# Mutating a nanobody against a Deinococcus RNA-binding protein

The target, an RNA-binding protein from an unclassified Deinococcus (possibly one domain of it): AAAAHGFHDPHHVKPGVGEATRVFLRRRPAHLILRGENHPDTLHLLTLARQSGVPVTTQADLPYLAVATIAGGAE

The starting nanobody, numbered sequentially along its chain: QVQLVESGGGLVQAGGSLRLSCGASGTISSFVVIGWYRQASGKQRELVASIIFYDILLYADSVKGRFTISRDNAKNTVYLQMNSLKPEDTAVYYCKAQRFRGDPLYAYWGQGTQVTVSS

In silico complex, binder last:
């Protein structure tokens, strides 16, 4: 059976602007983490998150411009 | 290498309309995020409208129902139809195209076109 887990492990962390954008298009992420809220290359992610109710956290030392997390669940 | 050139800006009275065009020197069909951003004097750049992954349209709440983004892949052109313009729409409007071929991110910006809406 597909393992359903809403836990934070490496398989549920999607680093990078491209991967984060793909998550939004396939499903609703659990969280969006941005290096900065006003970075031009992630404004579409911020807009998507705000309009879909996805929590956004800013982390200035993030090694990627954006990271999305997903909850465990069915594929 | 892609170059983006905006046109169609200008001075218009409140309530009026403008259509912005963004022409590309290379194909835009491979770009995952393409659209329009604006920056008013003294403010941060904000998303206005974007086409994501071919057909998903994203609009800022402040422009929904008034602005329409579209593209013509054969002409390598993206358009922003702006209706019912308000003084708060005054800004420099930028075209942007992003692709996600691996990381790092590849993004291209135009030089911008001024839109001024007078009362």

Every structure and binding outcome here is a computer prediction, not a measurement.

## A107S

The nanobody's Ala107, in CDR3, only grazes Asp41 in a target loop. What does A107S do to predicted affinity?

It raises it. Ser107 hydrogen-bonds to Asp41, probably because its small hydroxyl side chain offers the carboxylate a partner that alanine cannot. This becomes the working design.

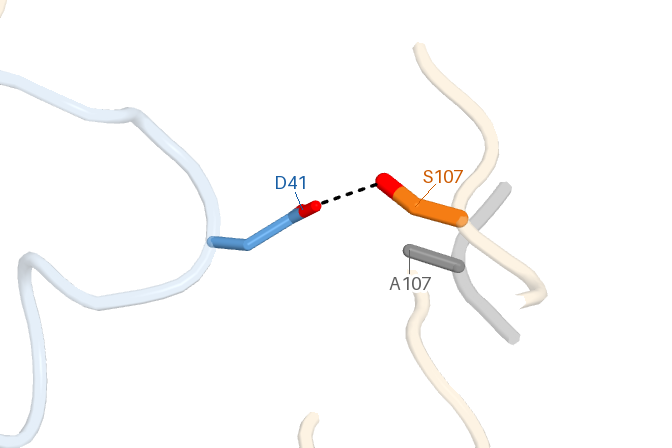
A107S beside Asp41, with the old side chain gray, the new one orange and target residues blue. Here and below, any dashes link polar atoms that lie close in one sampled model; the text follows the consensus of the predictions, so the two can differ.

## D103T

Asp103, also in CDR3, has no lasting contact with the target. Is the D103T variant predicted to bind worse than the working design?

No, about equally. Thr103 rests against the target's Tyr64, while the nanobody's Gln98 stops packing on Asp41, so the changes may cancel. The mutation is not kept.

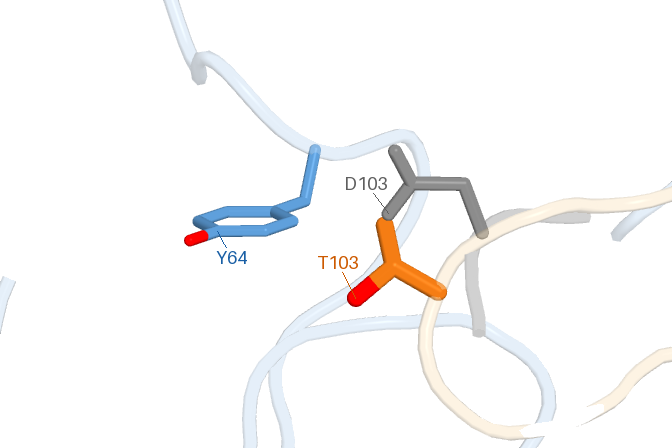
D103T with the target's Tyr64.

## V33L and K96R

Val33, in CDR1, touches the target's helical His44. Lys96, in CDR3, forms a salt bridge with Asp41 and a hydrogen bond to the target's Pro40 backbone. Would you expect V33L with K96R to loosen the hold?

No, the modelled hold is about the same. Both replacements keep those contacts, presumably because they preserve the chemistry: aliphatic at 33, positive at 96. Neither is carried forward.

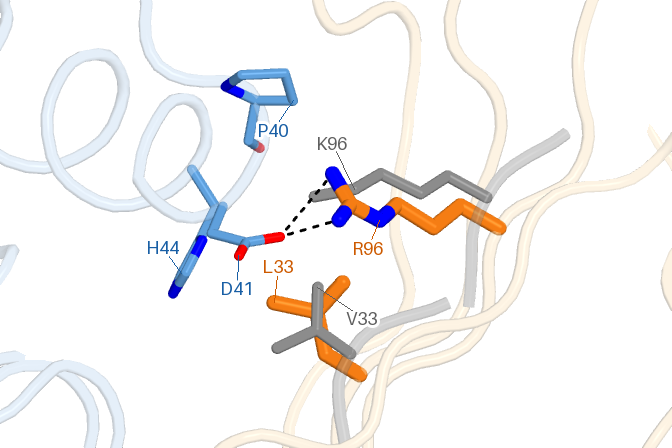
V33L and K96R with the target's Pro40, Asp41 and His44.

## F100V and D103N

In CDR3, Phe100 lies against the target's helical Val17 and Gly18, while Asp103 has no regular partner. Should F100V with D103N count as a gain-of-binding variant?

No, predicted binding falls sharply, and no reliable complex emerges. Valine may be too short to cover the surface the ring did, though the two mutations' effects cannot be separated.

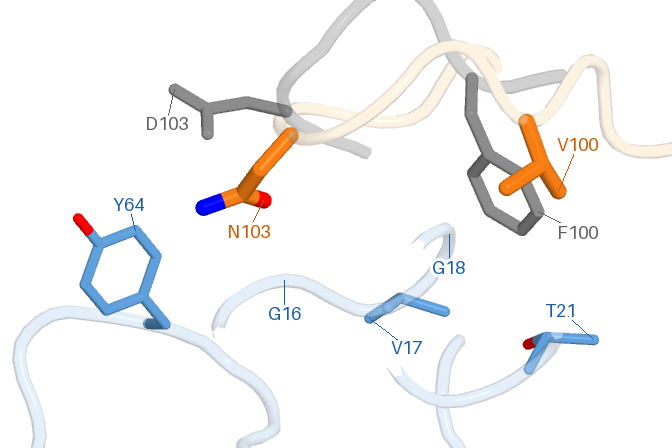
F100V and D103N near the target's Gly16, Val17, Gly18, Thr21 and Tyr64.

## V33Y

The nanobody's Val33 packs against the target's His44. Does V33Y favor or disfavor complex formation?

It strongly disfavors it in the prediction, leaving no trustworthy binding arrangement. Leucine fitted here alongside K96R, so the likely trouble is tyrosine's larger, rigid ring.

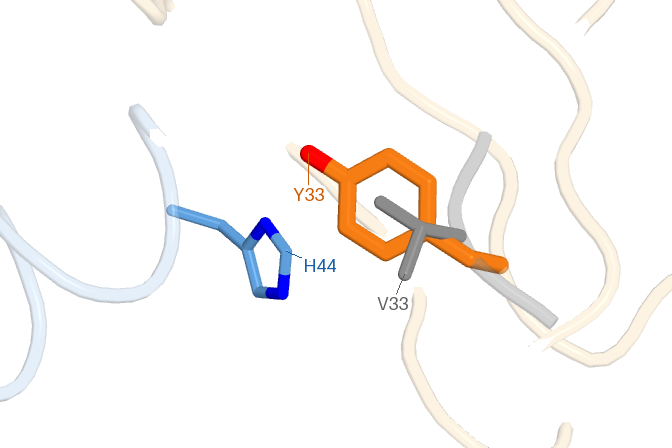
V33Y beside the target's His44.

## K96P

The nanobody's Lys96 engages both Pro40 and Asp41 on the target loop. What does K96P do to computed affinity?

It lowers it drastically, and the nanobody finds no convincing placement. Proline can supply neither the salt bridge nor the hydrogen bond, and may also distort the base of CDR3.

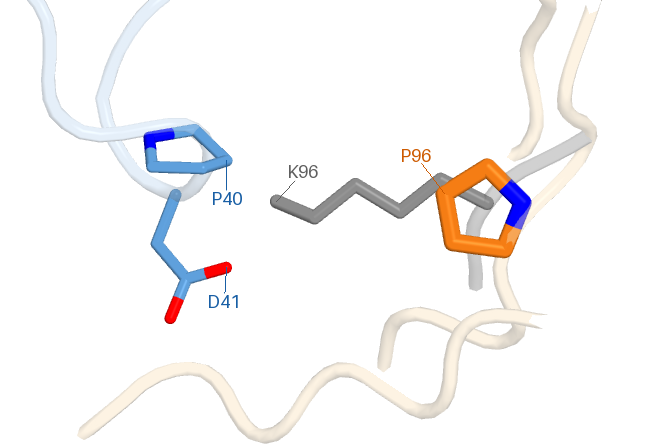
K96P with the target's Pro40 and Asp41.

## S107G

The nanobody's Ser107 hydrogen-bonds to the target's Asp41. Is the S107G variant a worse binder than the working design?

Yes, it is predicted to be worse. Glycine makes no stable contact, which supports the idea that the hydroxyl is what helps. Serine stays.

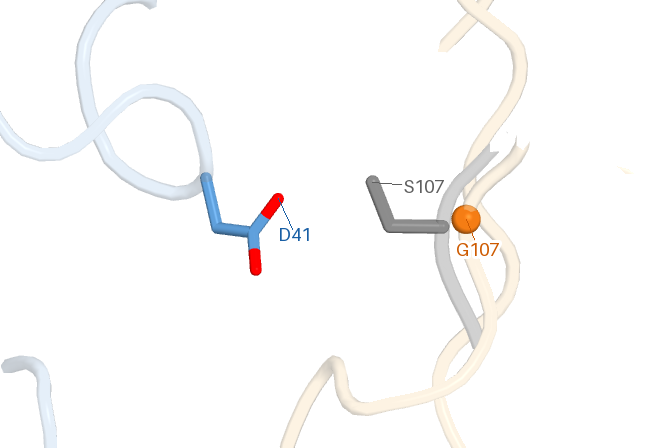
S107G beside the target's Asp41.

## I56N

Ile56, in CDR2, leans on Leu25 in a target helix. Would you expect I56N to loosen the nanobody's grip?

No, the predicted grip tightens. Asn56 still touches Leu25, and Gln98 loses its packing on Asp41, so the contacts do not explain the gain. I56N joins the working design.

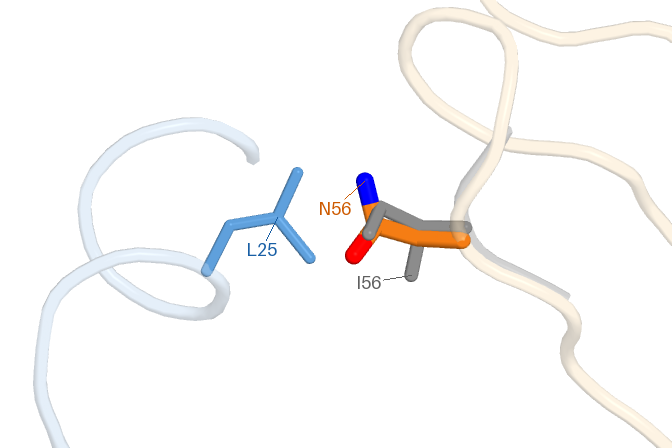
I56N against the target's Leu25.

## D103T with Asn56 in place

The nanobody's Asp103 still has no consistent contact. Is D103T a gain-of-binding mutation in this background?

No, it loses predicted binding. This time Thr103 finds no partner. The nanobody's Leu105 trades Asp41 for Val17, and Lys96 loses its salt bridge to Asp41, a plausible cause of the drop. Asp103 stays.

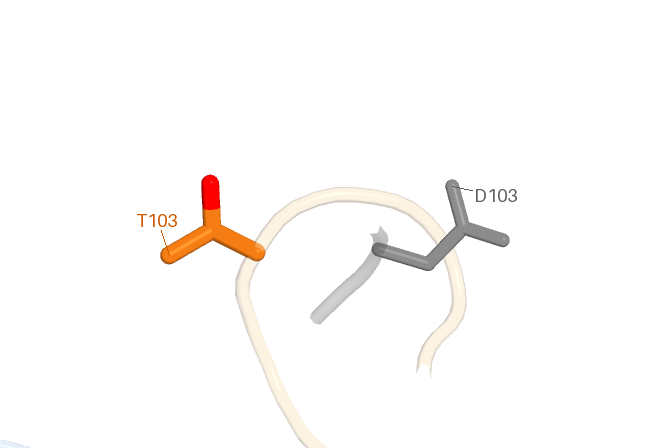
D103T, with the earlier nanobody laid onto the new pose and no target residue close enough to draw.

## K96W

Lys96 sets the nanobody's positive charge against the target's Asp41 and bonds to the Pro40 backbone. Is complex formation favored or disfavored by K96W?

The prediction disfavors it. Trp96 hydrogen-bonds to Asp41 and touches His44, but the salt bridge and the Pro40 bond are gone. Since arginine kept both, a long cationic side chain seems the better fit.

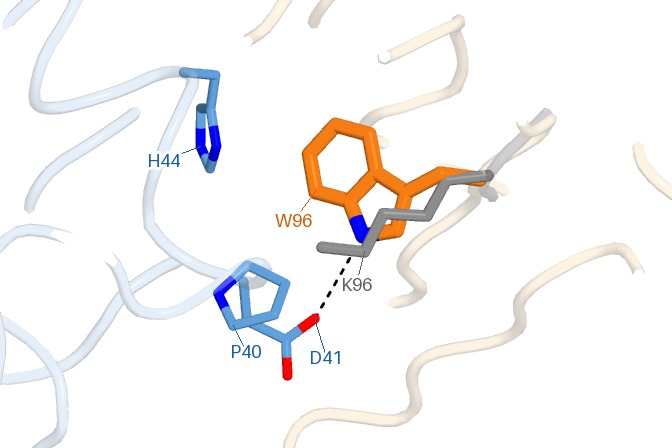
K96W among the target's Pro40, Asp41 and His44.

## L58N

Leu58, in CDR2, nestles against His44, Thr47 and Leu48 on one target helix. What does L58N do to modelled affinity?

It lowers it steeply, with no dependable docked structure. A polar amide is probably a poor substitute for leucine on this partly hydrophobic patch.

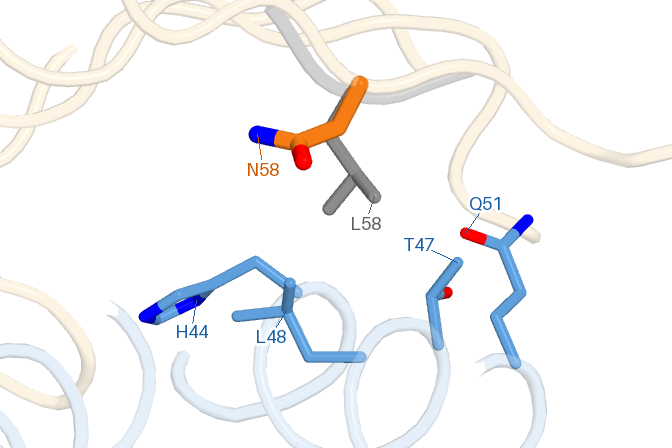
L58N laid onto the earlier design's pose, with the target's His44, Thr47, Leu48 and Gln51.

## L58Y

The nanobody's Leu58 spans the target's His44, Thr47 and Leu48. Does the L58Y variant bind worse than the working design?

Yes, far worse by prediction. The nanobody shifts, Tyr58 keeps only Thr47, and framework Gln44 lets go of the target's Asn38. The site appears to need leucine's shape as well as its nonpolar character.

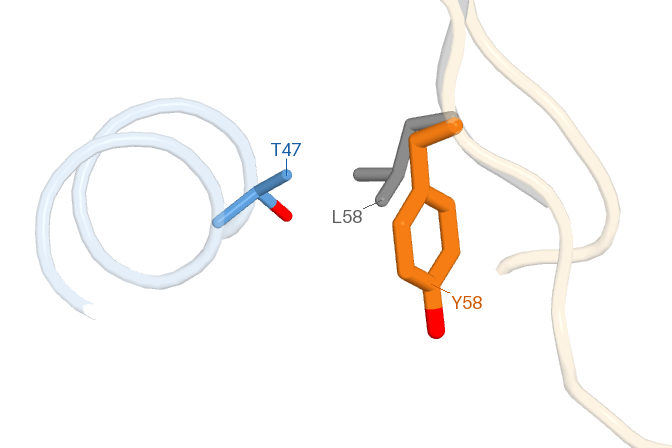
L58Y and the target's Thr47, with the earlier nanobody laid onto the new pose.

## Q98E

Gln98, in CDR3, hydrogen-bonds to the backbone of the target's Asp41. Would you expect Q98E to loosen the hold?

Yes, the computed hold loosens. Glu98 still touches Asp41 but loses the hydrogen bond and brings two negative charges together, which likely repel.

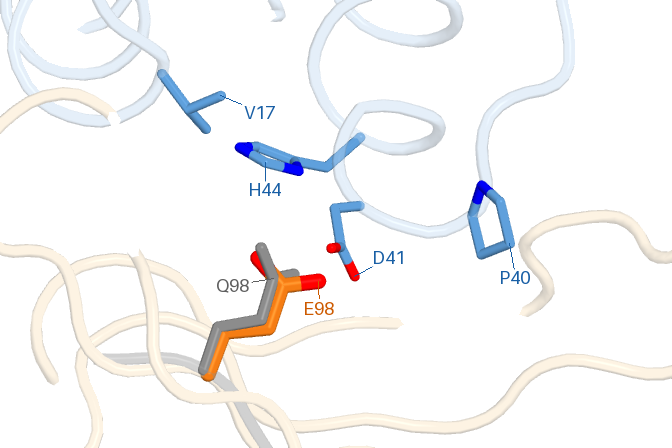
Q98E near the target's Val17, Pro40, Asp41 and His44.

## S107D

The nanobody's Ser107 offers its hydroxyl to the target's Asp41. Should S107D be considered a gain-of-binding variant?

No, the predicted loss is large. Asp107 puts its charge next to Asp41, and Lys96 stops packing there. Repulsion would explain why this costs more than simply removing the side chain.

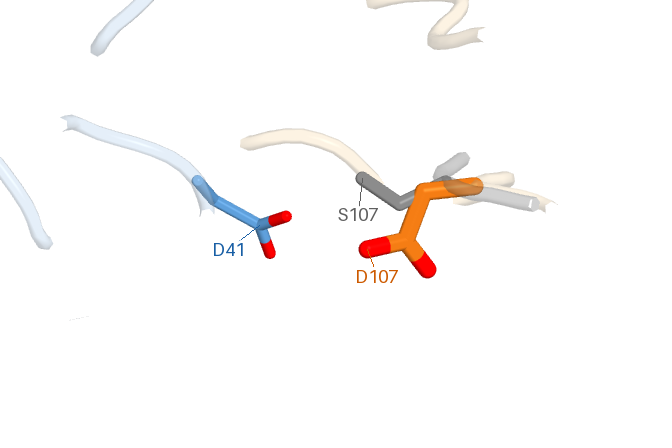
S107D next to the target's Asp41.

## F100L and S107W

The nanobody's Phe100 covers the target's Val17 and Gly18, and Ser107 bonds to Asp41. Do F100L and S107W together favor complex formation?

No, they heavily disfavor it, and no credible complex is predicted. Losing the ring at 100 or crowding Asp41 with tryptophan could each be responsible.

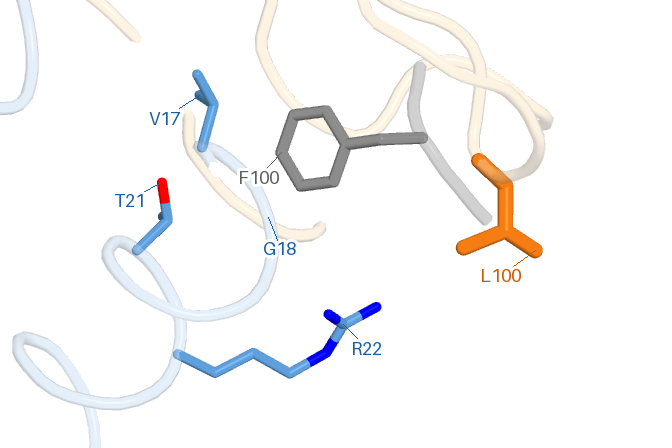
F100L laid onto the earlier design's pose, with the target's Val17, Gly18, Thr21 and Arg22.

## D103T and L105T

In CDR3, Asp103 lacks a steady partner and Leu105 touches the target's Asp41. What do D103T and L105T together do to predicted affinity?

They raise it. Thr103 reaches the target's Tyr64, Thr105 touches both Val17 and Asp41, and Gln98 packs on Asp41 again. D103T alone hurt this same design, so L105T makes the difference, though it is never tested without Thr103. Threonine, part nonpolar and part polar, may suit a spot between a valine and an aspartate. Both mutations enter the working design.

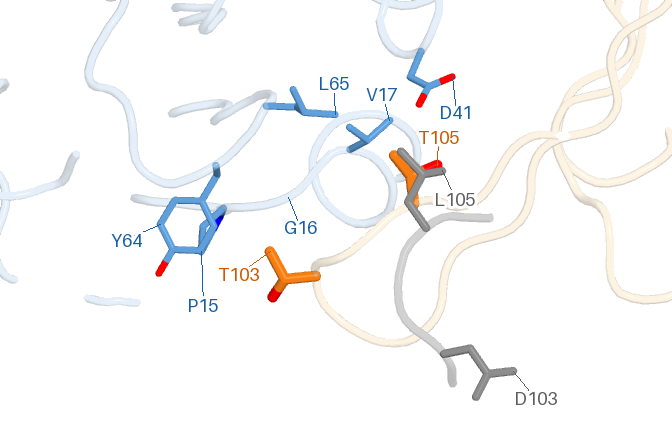
D103T and L105T with the target's Pro15, Gly16, Val17, Asp41, Tyr64 and Leu65.

## Y54H and T105L

Tyr54, in CDR2, makes no sustained contact, while Thr105 sits against the target's Val17 and Asp41. Is the variant with Y54H and T105L worse than the working design?

Yes, its predicted binding is much worse. His54 finds no partner, Leu105 touches Val17 and Gly18 instead of Asp41, and Lys96 loses its salt bridge. That echoes the previous variant pairing Thr103 with Leu105, which points toward position 105 without clearing Y54H. Neither is kept.

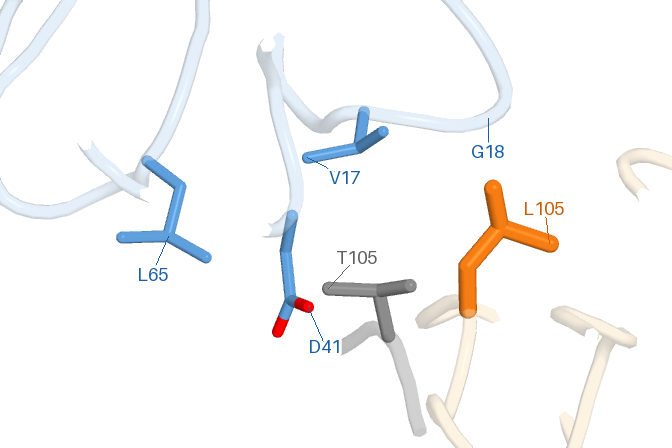
T105L near the target's Val17, Gly18, Asp41 and Leu65.

## What this target wants from a binder

The best design carries I56N, D103T, L105T and A107S, and is predicted to bind far better than the starting nanobody, with a confidently modelled interface.

Its sequence: QVQLVESGGGLVQAGGSLRLSCGASGTISSFVVIGWYRQASGKQRELVASIIFYDNLLYADSVKGRFTISRDNAKNTVYLQMNSLKPEDTAVYYCKAQRFRGTPTYSYWGQGTQVTVSS

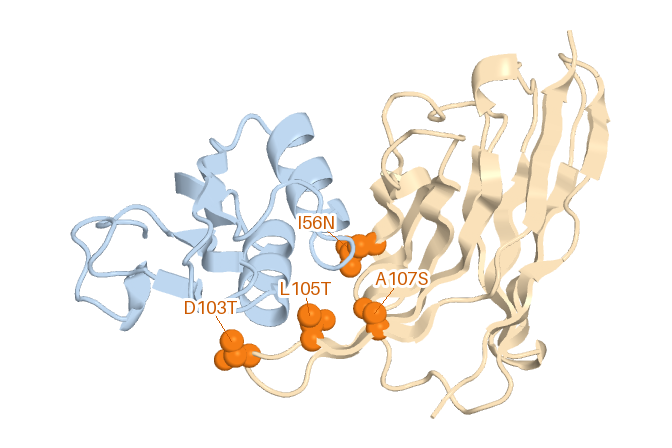
The final complex, with the target pale blue, the nanobody pale orange and the side chains that differ from the start as orange spheres.

Around the target's Asp41, the predictions favor a long positive side chain at nanobody position 96, a neutral hydrogen-bond donor at 98 and serine at 107. Threonines at 103 and 105 do well as a pair, touching Tyr64, Val17 and Asp41.

Along the target's His44 helix, they favor a modest aliphatic residue at 33 and leucine at 58. On the helix running from Val17 to Leu25, asparagine beats isoleucine at 56, and Phe100 looks worth keeping, although it is only ever replaced alongside another mutation. The nanobody's Phe53 and its framework contacts also support the interface but go untested.

The predictions argue against negative charge beside Asp41, anything that breaks the Lys96 salt bridge, tyrosine at 33 or 58, and asparagine at 58.